Interviewer: What is the target?

Designer: The 60S ribosomal protein L17 from Plasmodium, possibly just one domain of it. The site spans helices and neighbouring loops.

Interviewer: The target sequence is MYNGAKGAGVDLRVHFKNTYEAARAIRRMKLLEAKKYLNDVIEKKRCVPFRKYNGGVGRTNQAKEFNHTQGRWPAKSCKFLLNILDNVQANAEVNIYMK

The starting nanobody, numbered sequentially along its chain, is QVQLVESGGGLVQPGGRLRLSCAASGFTGIIIMVQWYRQSPGTERELVAAIRILDGETDYGDSVKGRFTISRDNAKTTVYLEMNSLKPEDTATYYCSALGLLDDYWGRGTQVTVSS

In silico complex, binder last:
């Protein structure tokens, strides 16, 4: 079981940790790049590097692009962030940073 | 620039109650989650409670379940921590933090002391 018996979004502590790592991964990406990346993670084509909450996190070759070794595929957190990105209104800071 | 300001700390007796507030000011973009942490001298920070701002989902540390409640106001600009049945081991500096889409934010902390 890659994510244990519970889904990533059932326990808010686990959801927080997964969402934290996913959000940090996309902060330096442009909006379209971030959406593509999050979909790639959901399809297990790319991983989210786990840097802060990395206890017990397995290793994956997919973390190499981030100069890291540990990564996961928190699909619920990625879908949650995709919904946020899809519904982002004209927020000047978000549009400037991520466009 | 986002500033988080904690308030509501103080000295209370065992069994007492306190309500902490965490107010965000300034431009934050989108705030995803807000959490309360606490730390006593010589210890690591302990997660106390968390709330997902957009839908109000909450979670709690095992040591405070049933005694503490995290909530938000209707405007979603202030997050509260209601602390009931306080014990001496709840003595700590309490910090709020926010996970945002673009950045993370911390408050300066407010002291809670539970003593006879």
């Amino acid at each position: 079981m890659y994510n244990g018996a519970k889904g990533a979004g059932v326990d808010l502590r686990v959801h927080f940790k997964n969402t934290y790592e996913a959000a940090r991964a996309i902060r330096r990406m442009k909006l379209l790049e971030a959406k593509k990346y999050l979909n790639d993670v959901i399809e297990k084509k790319r991983c989210v590097p786990f840097r802060k909450y990395n206890g017990g996190v397995g290793r994956t070759n997919q973390a190499k692009e981030f100069n890291h070794t540990q990564g996961r595929w928190p699909a619920k957190s990625c879908k949650f962030l995709l919904n946020i990105l899809d519904n982002v209104q004209a927020n000047a800071e978000v549009n400037i940073y991520m466009k | 620039q986002v500033q988080l300001v904690e308030s509501g700390g103080g000295l209370v007796q065992p069994g007492g109650r306190l309500r902490l507030s965490c107010a965000a000011s300034g431009f934050t973009g989108i705030i995803i989650m807000v959490q309360w942490y606490r730390q006593s001298p010589g210890t690591e920070r302990e997660l106390v409670a968390a709330i997902r701002i957009l839908d109000g989902e909450t979670d709690y540390g095992d040591s405070v379940k049933g005694r503490f409640t995290i909530s938000r106001d209707n405007a979603k600009t202030t997050v509260y921590l209601e602390m009931n049945s306080l014990k001496p081991e709840d003595t700590a500096t309490y910090y709020c933090s926010a996970l945002g889409l673009l950045d993370d934010y911390w408050g300066r902390g407010t002291q809670v002391t539970v003593s006879s």

Designer: All structures and binding effects here come from computation, not measurement.

Interviewer: Taking each candidate against the best so far, the incumbent, how does D59S+L101G change predicted affinity?

Designer: It falls sharply, with no reliable pose. In the starting binder, CDR2's Asp59 lies against target Leu12 and Arg13 and hydrogen-bonds to the Arg13 backbone, while CDR3's Leu101 meets target Leu85. Shortening either could remove support.

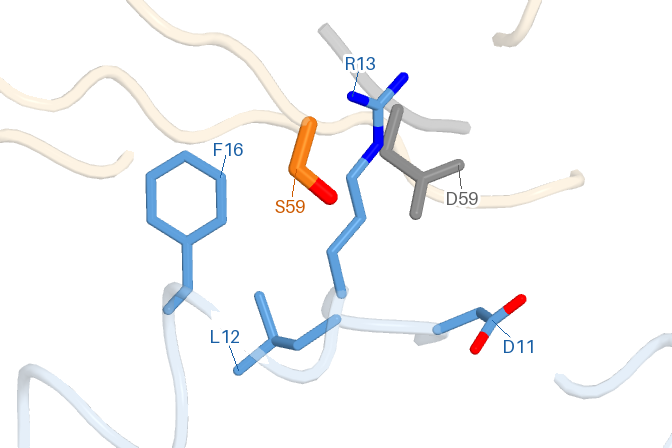
D59S near target Leu12, Arg13 and Phe16, with the old side chain gray, the new one orange and target residues blue. Dashes in these pictures mark polar contacts in a single prediction; the text follows the consensus of the predictions, so the two can differ.

Interviewer: Summarise the consequence of R52L.

Designer: Enhanced predicted binding, making it the incumbent. CDR2's Arg52 hydrogen-bonds to target His15 and touches Phe80; leucine gives up His15 and nestles against Phe16 and Phe80. The pose shifts, and binder Gln35 leaves Phe16. Leucine's nonpolar shape probably suits those aromatic rings.

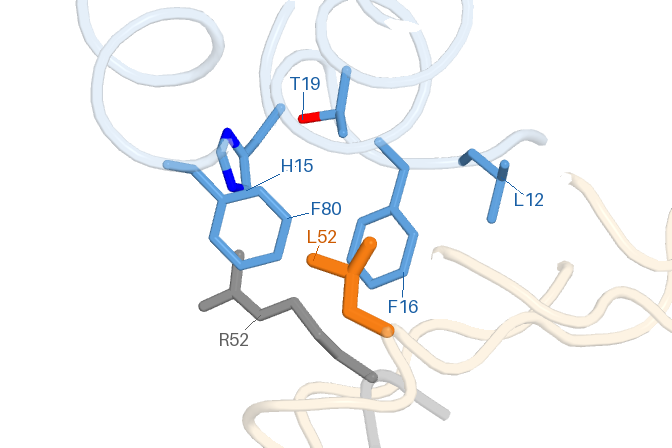
R52L beside target His15, Phe16 and Phe80.

Interviewer: Does G29V+L52Y+D59E+L99V hold the target more firmly?

Designer: No, far less firmly by prediction, and the pose is uncertain. Binder Leu52 and Asp59 both change, as do Gly29, which grazes target Ile96, and Leu99, which meets target Tyr20 and Ala23. No single mutation can be blamed.

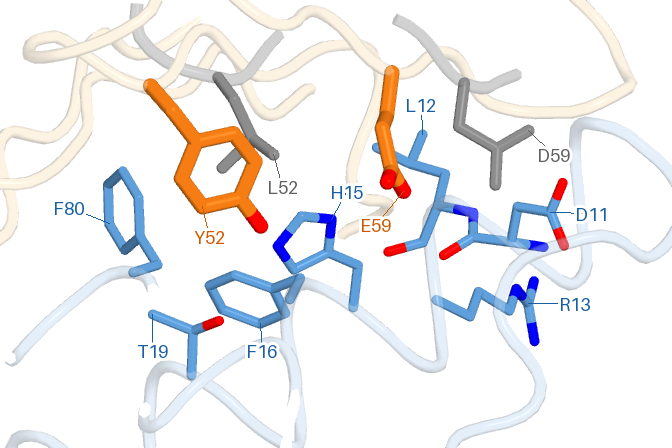
D59E and L52Y near target Arg13, Phe16 and Phe80.

Interviewer: Is L52T+D55W an upgrade?

Designer: No, a large predicted downgrade, without a dependable pose. Threonine offers target Phe16 and Phe80 less nonpolar surface, and tryptophan may crowd the spot where binder Asp55 only brushes Phe80.

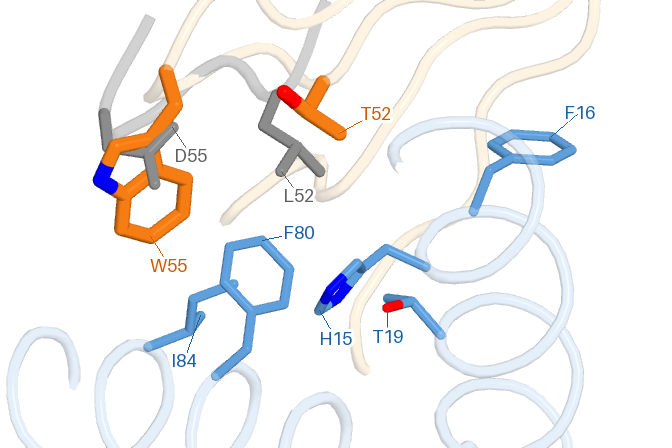
L52T and D55W near target Phe16, Phe80 and Ile84.

Interviewer: Evaluate the effect of L52D+L102P.

Designer: Predicted affinity decreases. Binder Asp52 keeps target Phe80 but loses Phe16, and CDR3's Pro102 gives up target Tyr97, merely skimming Arg27. The pose shifts: binder Ile32, Gln35 and Leu99 gain contacts, but Ala50 loses target Phe16 and Asp59 loses Arg13. A carboxylate beside an aromatic ring may be costly, though proline could contribute.

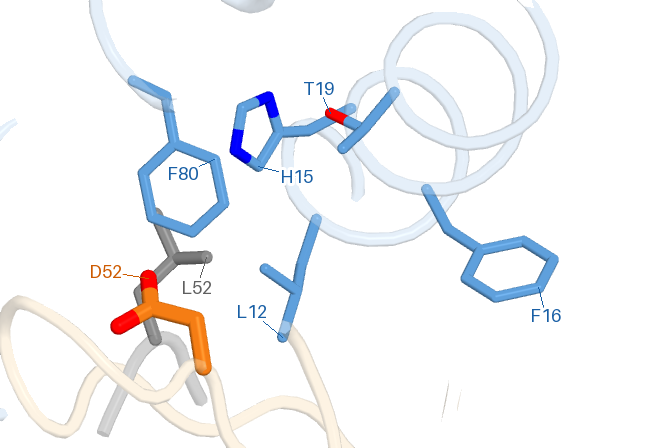
L52D beside target Phe16 and Phe80.

Interviewer: What happens to affinity with I30V+I51W+L52G+D103E?

Designer: The prediction falls steeply, and no placement is trustworthy. Glycine removes the binder's Leu52 side chain, and valine shortens CDR1's Ile30, which rests on target Val88. Binder Ile51 and Asp103 have only faint contacts, but any of these mutations could matter.

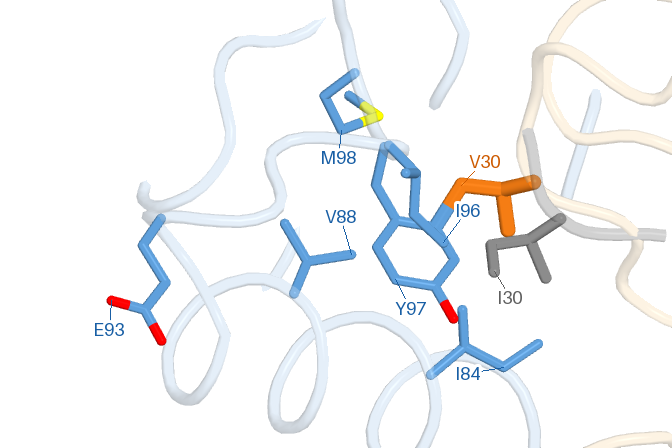
I30V near target Ile84, Val88 and Tyr97.

Interviewer: Summarise binding for M33K+L52M+D55M+D59T.

Designer: Greatly reduced in the model, with the pose unresolved. Binder Met33, Leu52 and Asp59 all touch target Phe16, so much of that ring's surroundings changes at once. Lysine's charge there is one plausible problem.

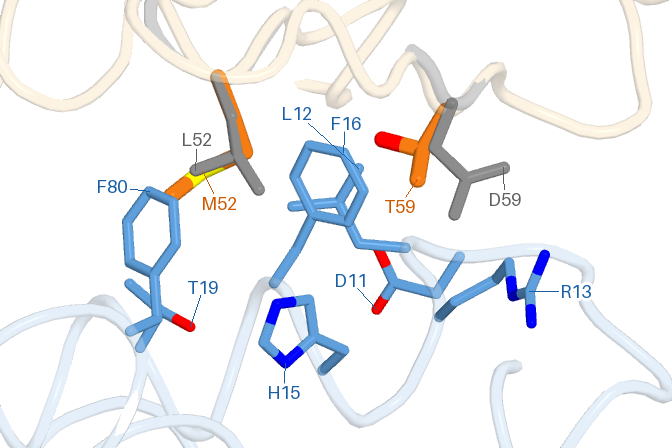
L52M and D59T near target Arg13, Phe16 and Phe80, with the variant laid onto the earlier design's pose.

Interviewer: Is the target bound more firmly with L54A+E57D?

Designer: Yes, much more firmly by prediction, and both mutations enter the incumbent. In CDR2, Ala54 keeps leucine's contact with target Ile84 and adds Phe80. Asp57 lightly touches target Leu12 and His15, where glutamate brushed His15 and Phe16. Shorter side chains may let the loop sit closer, but their contributions cannot be separated.

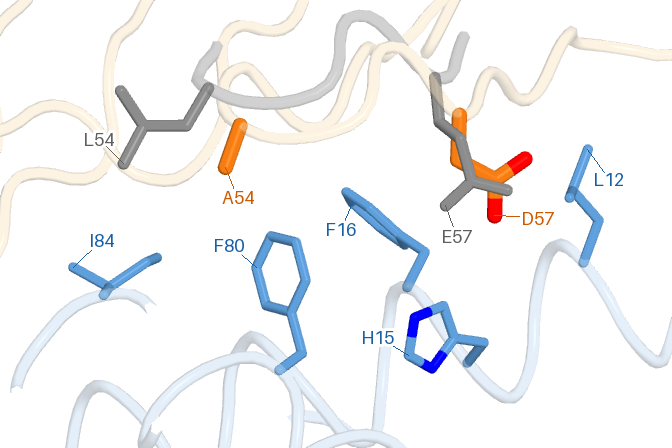
L54A and E57D near target His15, Phe80 and Ile84.

Interviewer: Is G29Q+L52R+T58V+D59T an upgrade?

Designer: No, a large computed downgrade. The pose shifts, with binder Arg52 hydrogen-bonding to target Thr19 while keeping Phe80. Thr59 adds target Phe16, as does framework Leu47; binder Gln29 and Val58 contribute little contact. Arginine's return fits the earlier preference for leucine, but the contacts alone don't explain the loss.

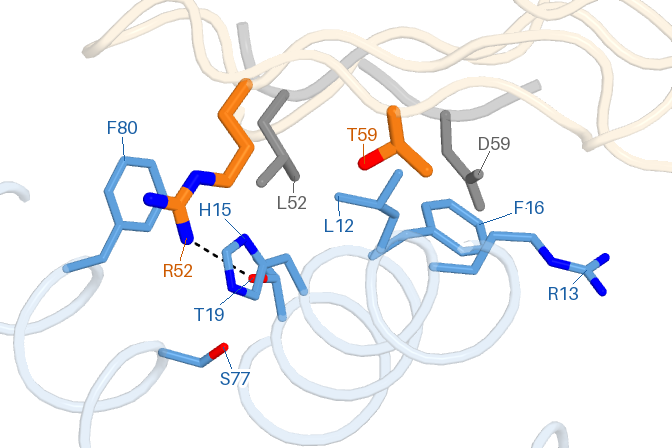
D59T and L52R near target Arg13, Thr19 and Phe80.

Interviewer: How does L52Y+D104T affect affinity?

Designer: Predicted affinity decreases markedly. Binder Tyr52 adds target His15, Thr19 and a hydrogen bond to the Phe16 backbone. However, CDR3's Asp104 forms salt bridges with target Arg24 and Arg27, and threonine keeps only a hydrogen bond to Arg27. Binder Asp59 also trades side contact with target Arg13 for a bond to Phe16's backbone. Lost charge pairing may outweigh the gains.

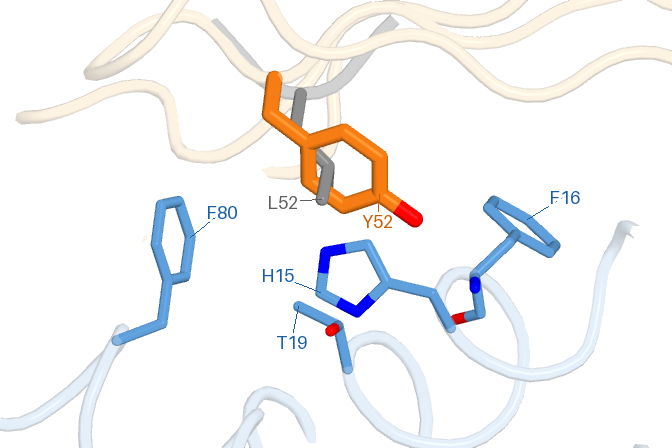
L52Y beside target His15, Phe16, Thr19 and Phe80.

Interviewer: Describe the change from L52I+D55P+D103L+D104Q.

Designer: Predicted affinity falls heavily, leaving no credible pose. Binder Leu52 and Asp55 both lean on target Phe80, and proline could distort their loop. CDR3 also loses its negative charges near target Arg24 and Arg27. Either region could be responsible.

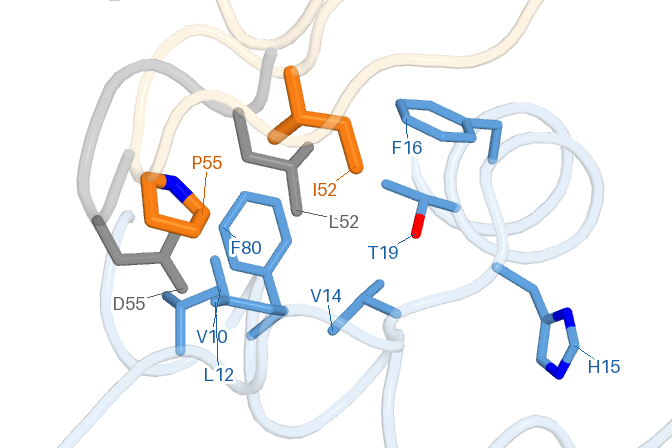
L52I and D55P near target His15, Phe16 and Phe80.

Interviewer: What does F27W do to binding?

Designer: Predicted binding is essentially unaltered, so the incumbent stays. Neither ring at this CDR1 position makes lasting contact with the target.

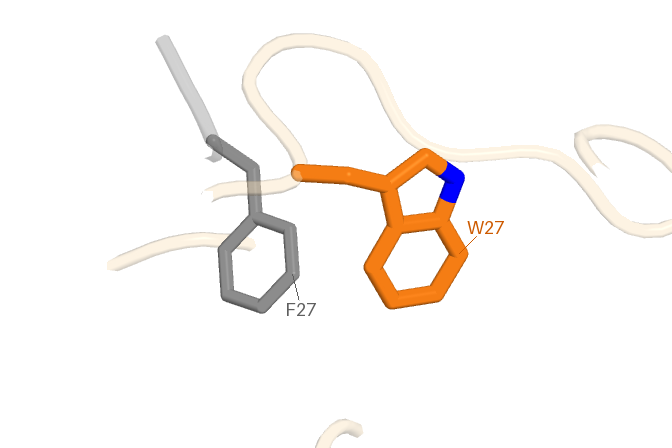
F27W, with no target residue close enough to draw.

Interviewer: Does L99V give a firmer hold?

Designer: No, about as firm in the model, and it isn't kept. Both side chains at this CDR3 position rest against target Tyr20, so the smaller one apparently suffices.

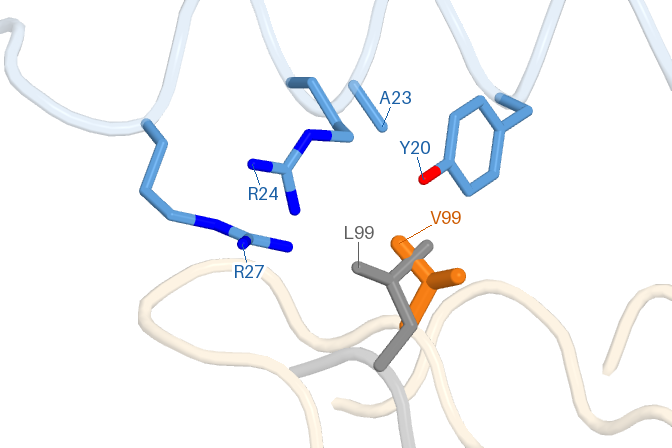
L99V near target Tyr20, Ala23 and Arg24.

Interviewer: Is D57Y+G100A an upgrade?

Designer: No, a substantial predicted downgrade. Binder Tyr57 hydrogen-bonds to target Arg13 and meets His15 and Phe16, while Ala100 preserves glycine's backbone bond to target Arg27. These contacts don't explain the drop; lost negative charge or backbone strain might.

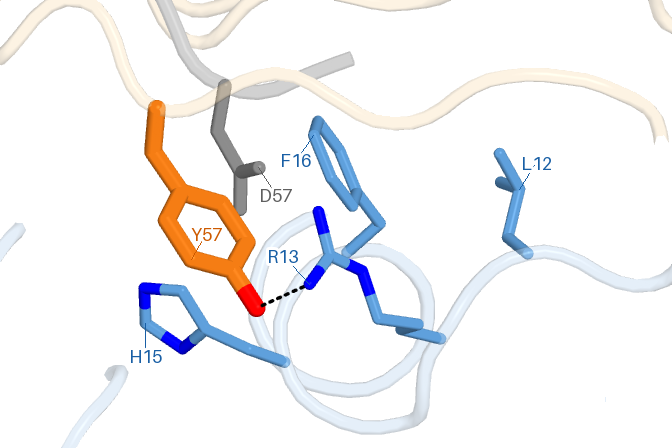
D57Y near target Arg13, His15 and Phe16.

Interviewer: Evaluate T28I+Q35M.

Designer: No discernible effect on predicted affinity, so neither is kept. Neither new side chain steadily touches the target, although binder Phe27 now reaches target Met98.

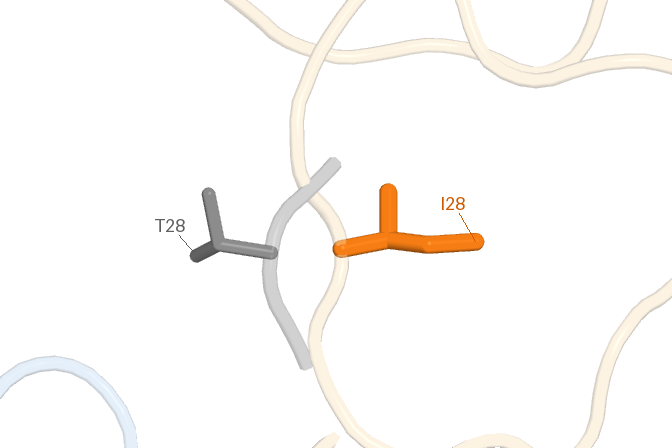
T28I, with the old binder laid onto the new pose and no target residue close enough to draw.

Interviewer: How does F27W+T28W+G29S+L102D change affinity?

Designer: Predicted affinity rises, and this becomes the incumbent. Binder Trp27 now lies against target Glu93, Val94 and Tyr97; Ser29 skims the area around Val88, and Trp28 stays clear. Asp102 exchanges leucine's close contact with target Tyr97 for light touches that include Arg27 and Arg28, where negative charge may help. Binder Gln1 gains Tyr97, while Ile32 and Leu101 gain Ile84. Since F27W alone was neutral, the benefit seems to need at least one accompanying mutation.

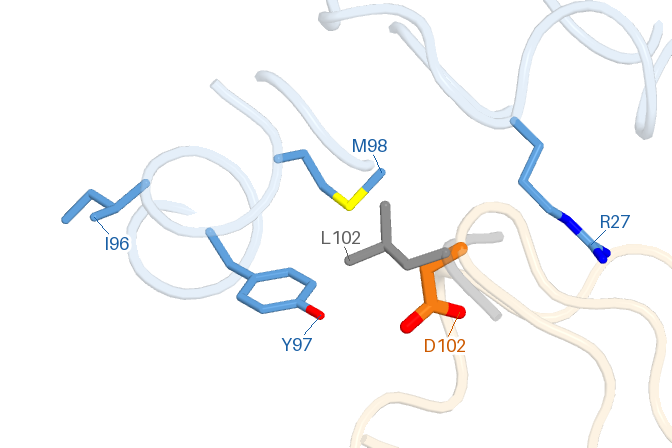
L102D near target Arg27, Tyr97 and Met98.

Interviewer: Summarise the consequence of S29F+Q35M+D57N+D59K.

Designer: Greatly reduced predicted binding. In the incumbent, binder Asp57 forms a salt bridge with target Arg13, and Asp59 bonds to that residue's backbone. Both interactions vanish, and Lys59 puts positive charge against the arginine, a likely penalty. Binder Phe29 gains closer contact with target Asn91, Met35 has no steady partner, and Leu47 loses target Leu12.

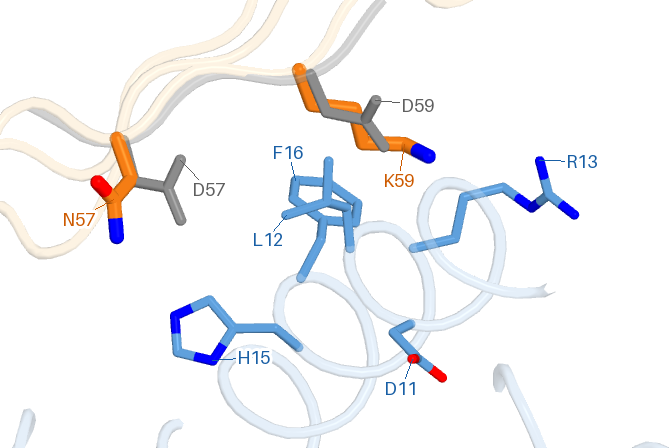
D59K and D57N near target Leu12, Arg13 and Phe16.

Interviewer: Which design is best overall?

Designer: The one carrying F27W+T28W+G29S+R52L+L54A+E57D+L102D. It is predicted to bind far better than the start, with a confidently modelled interface.

Its sequence is QVQLVESGGGLVQPGGRLRLSCAASGWWSIIIMVQWYRQSPGTERELVAAILIADGDTDYGDSVKGRFTISRDNAKTTVYLEMNSLKPEDTATYYCSALGLDDDYWGRGTQVTVSS

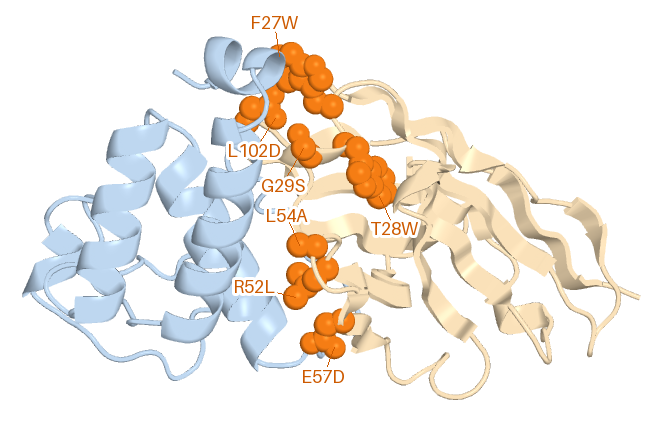
The whole final complex, with the target pale blue, the binder pale orange and side chains differing from the start as orange spheres.

Interviewer: What does this target want from a binder?

Designer: The predictions favor compact nonpolar side chains around target Phe16, Phe80 and Ile84: binder Leu52, the clearest single gain, with Ala54, Met33 and Ile32. Target Tyr20 accepts leucine or valine at binder position 99, Leu101 covers target Ile84 and Leu85, and Trp27 meets target Tyr97 in the final combination.

They also favor acidic residues facing the arginines: binder Asp57 and Asp59 at target Arg13, and Asp104 at target Arg24 and Arg27, with Gly100 bonding to Arg27 through its backbone. Avoid removing those charges or replacing Leu52, even with another nonpolar residue. Every such candidate was predicted to bind worse, though always with other mutations alongside, and extra contacts did not rescue them.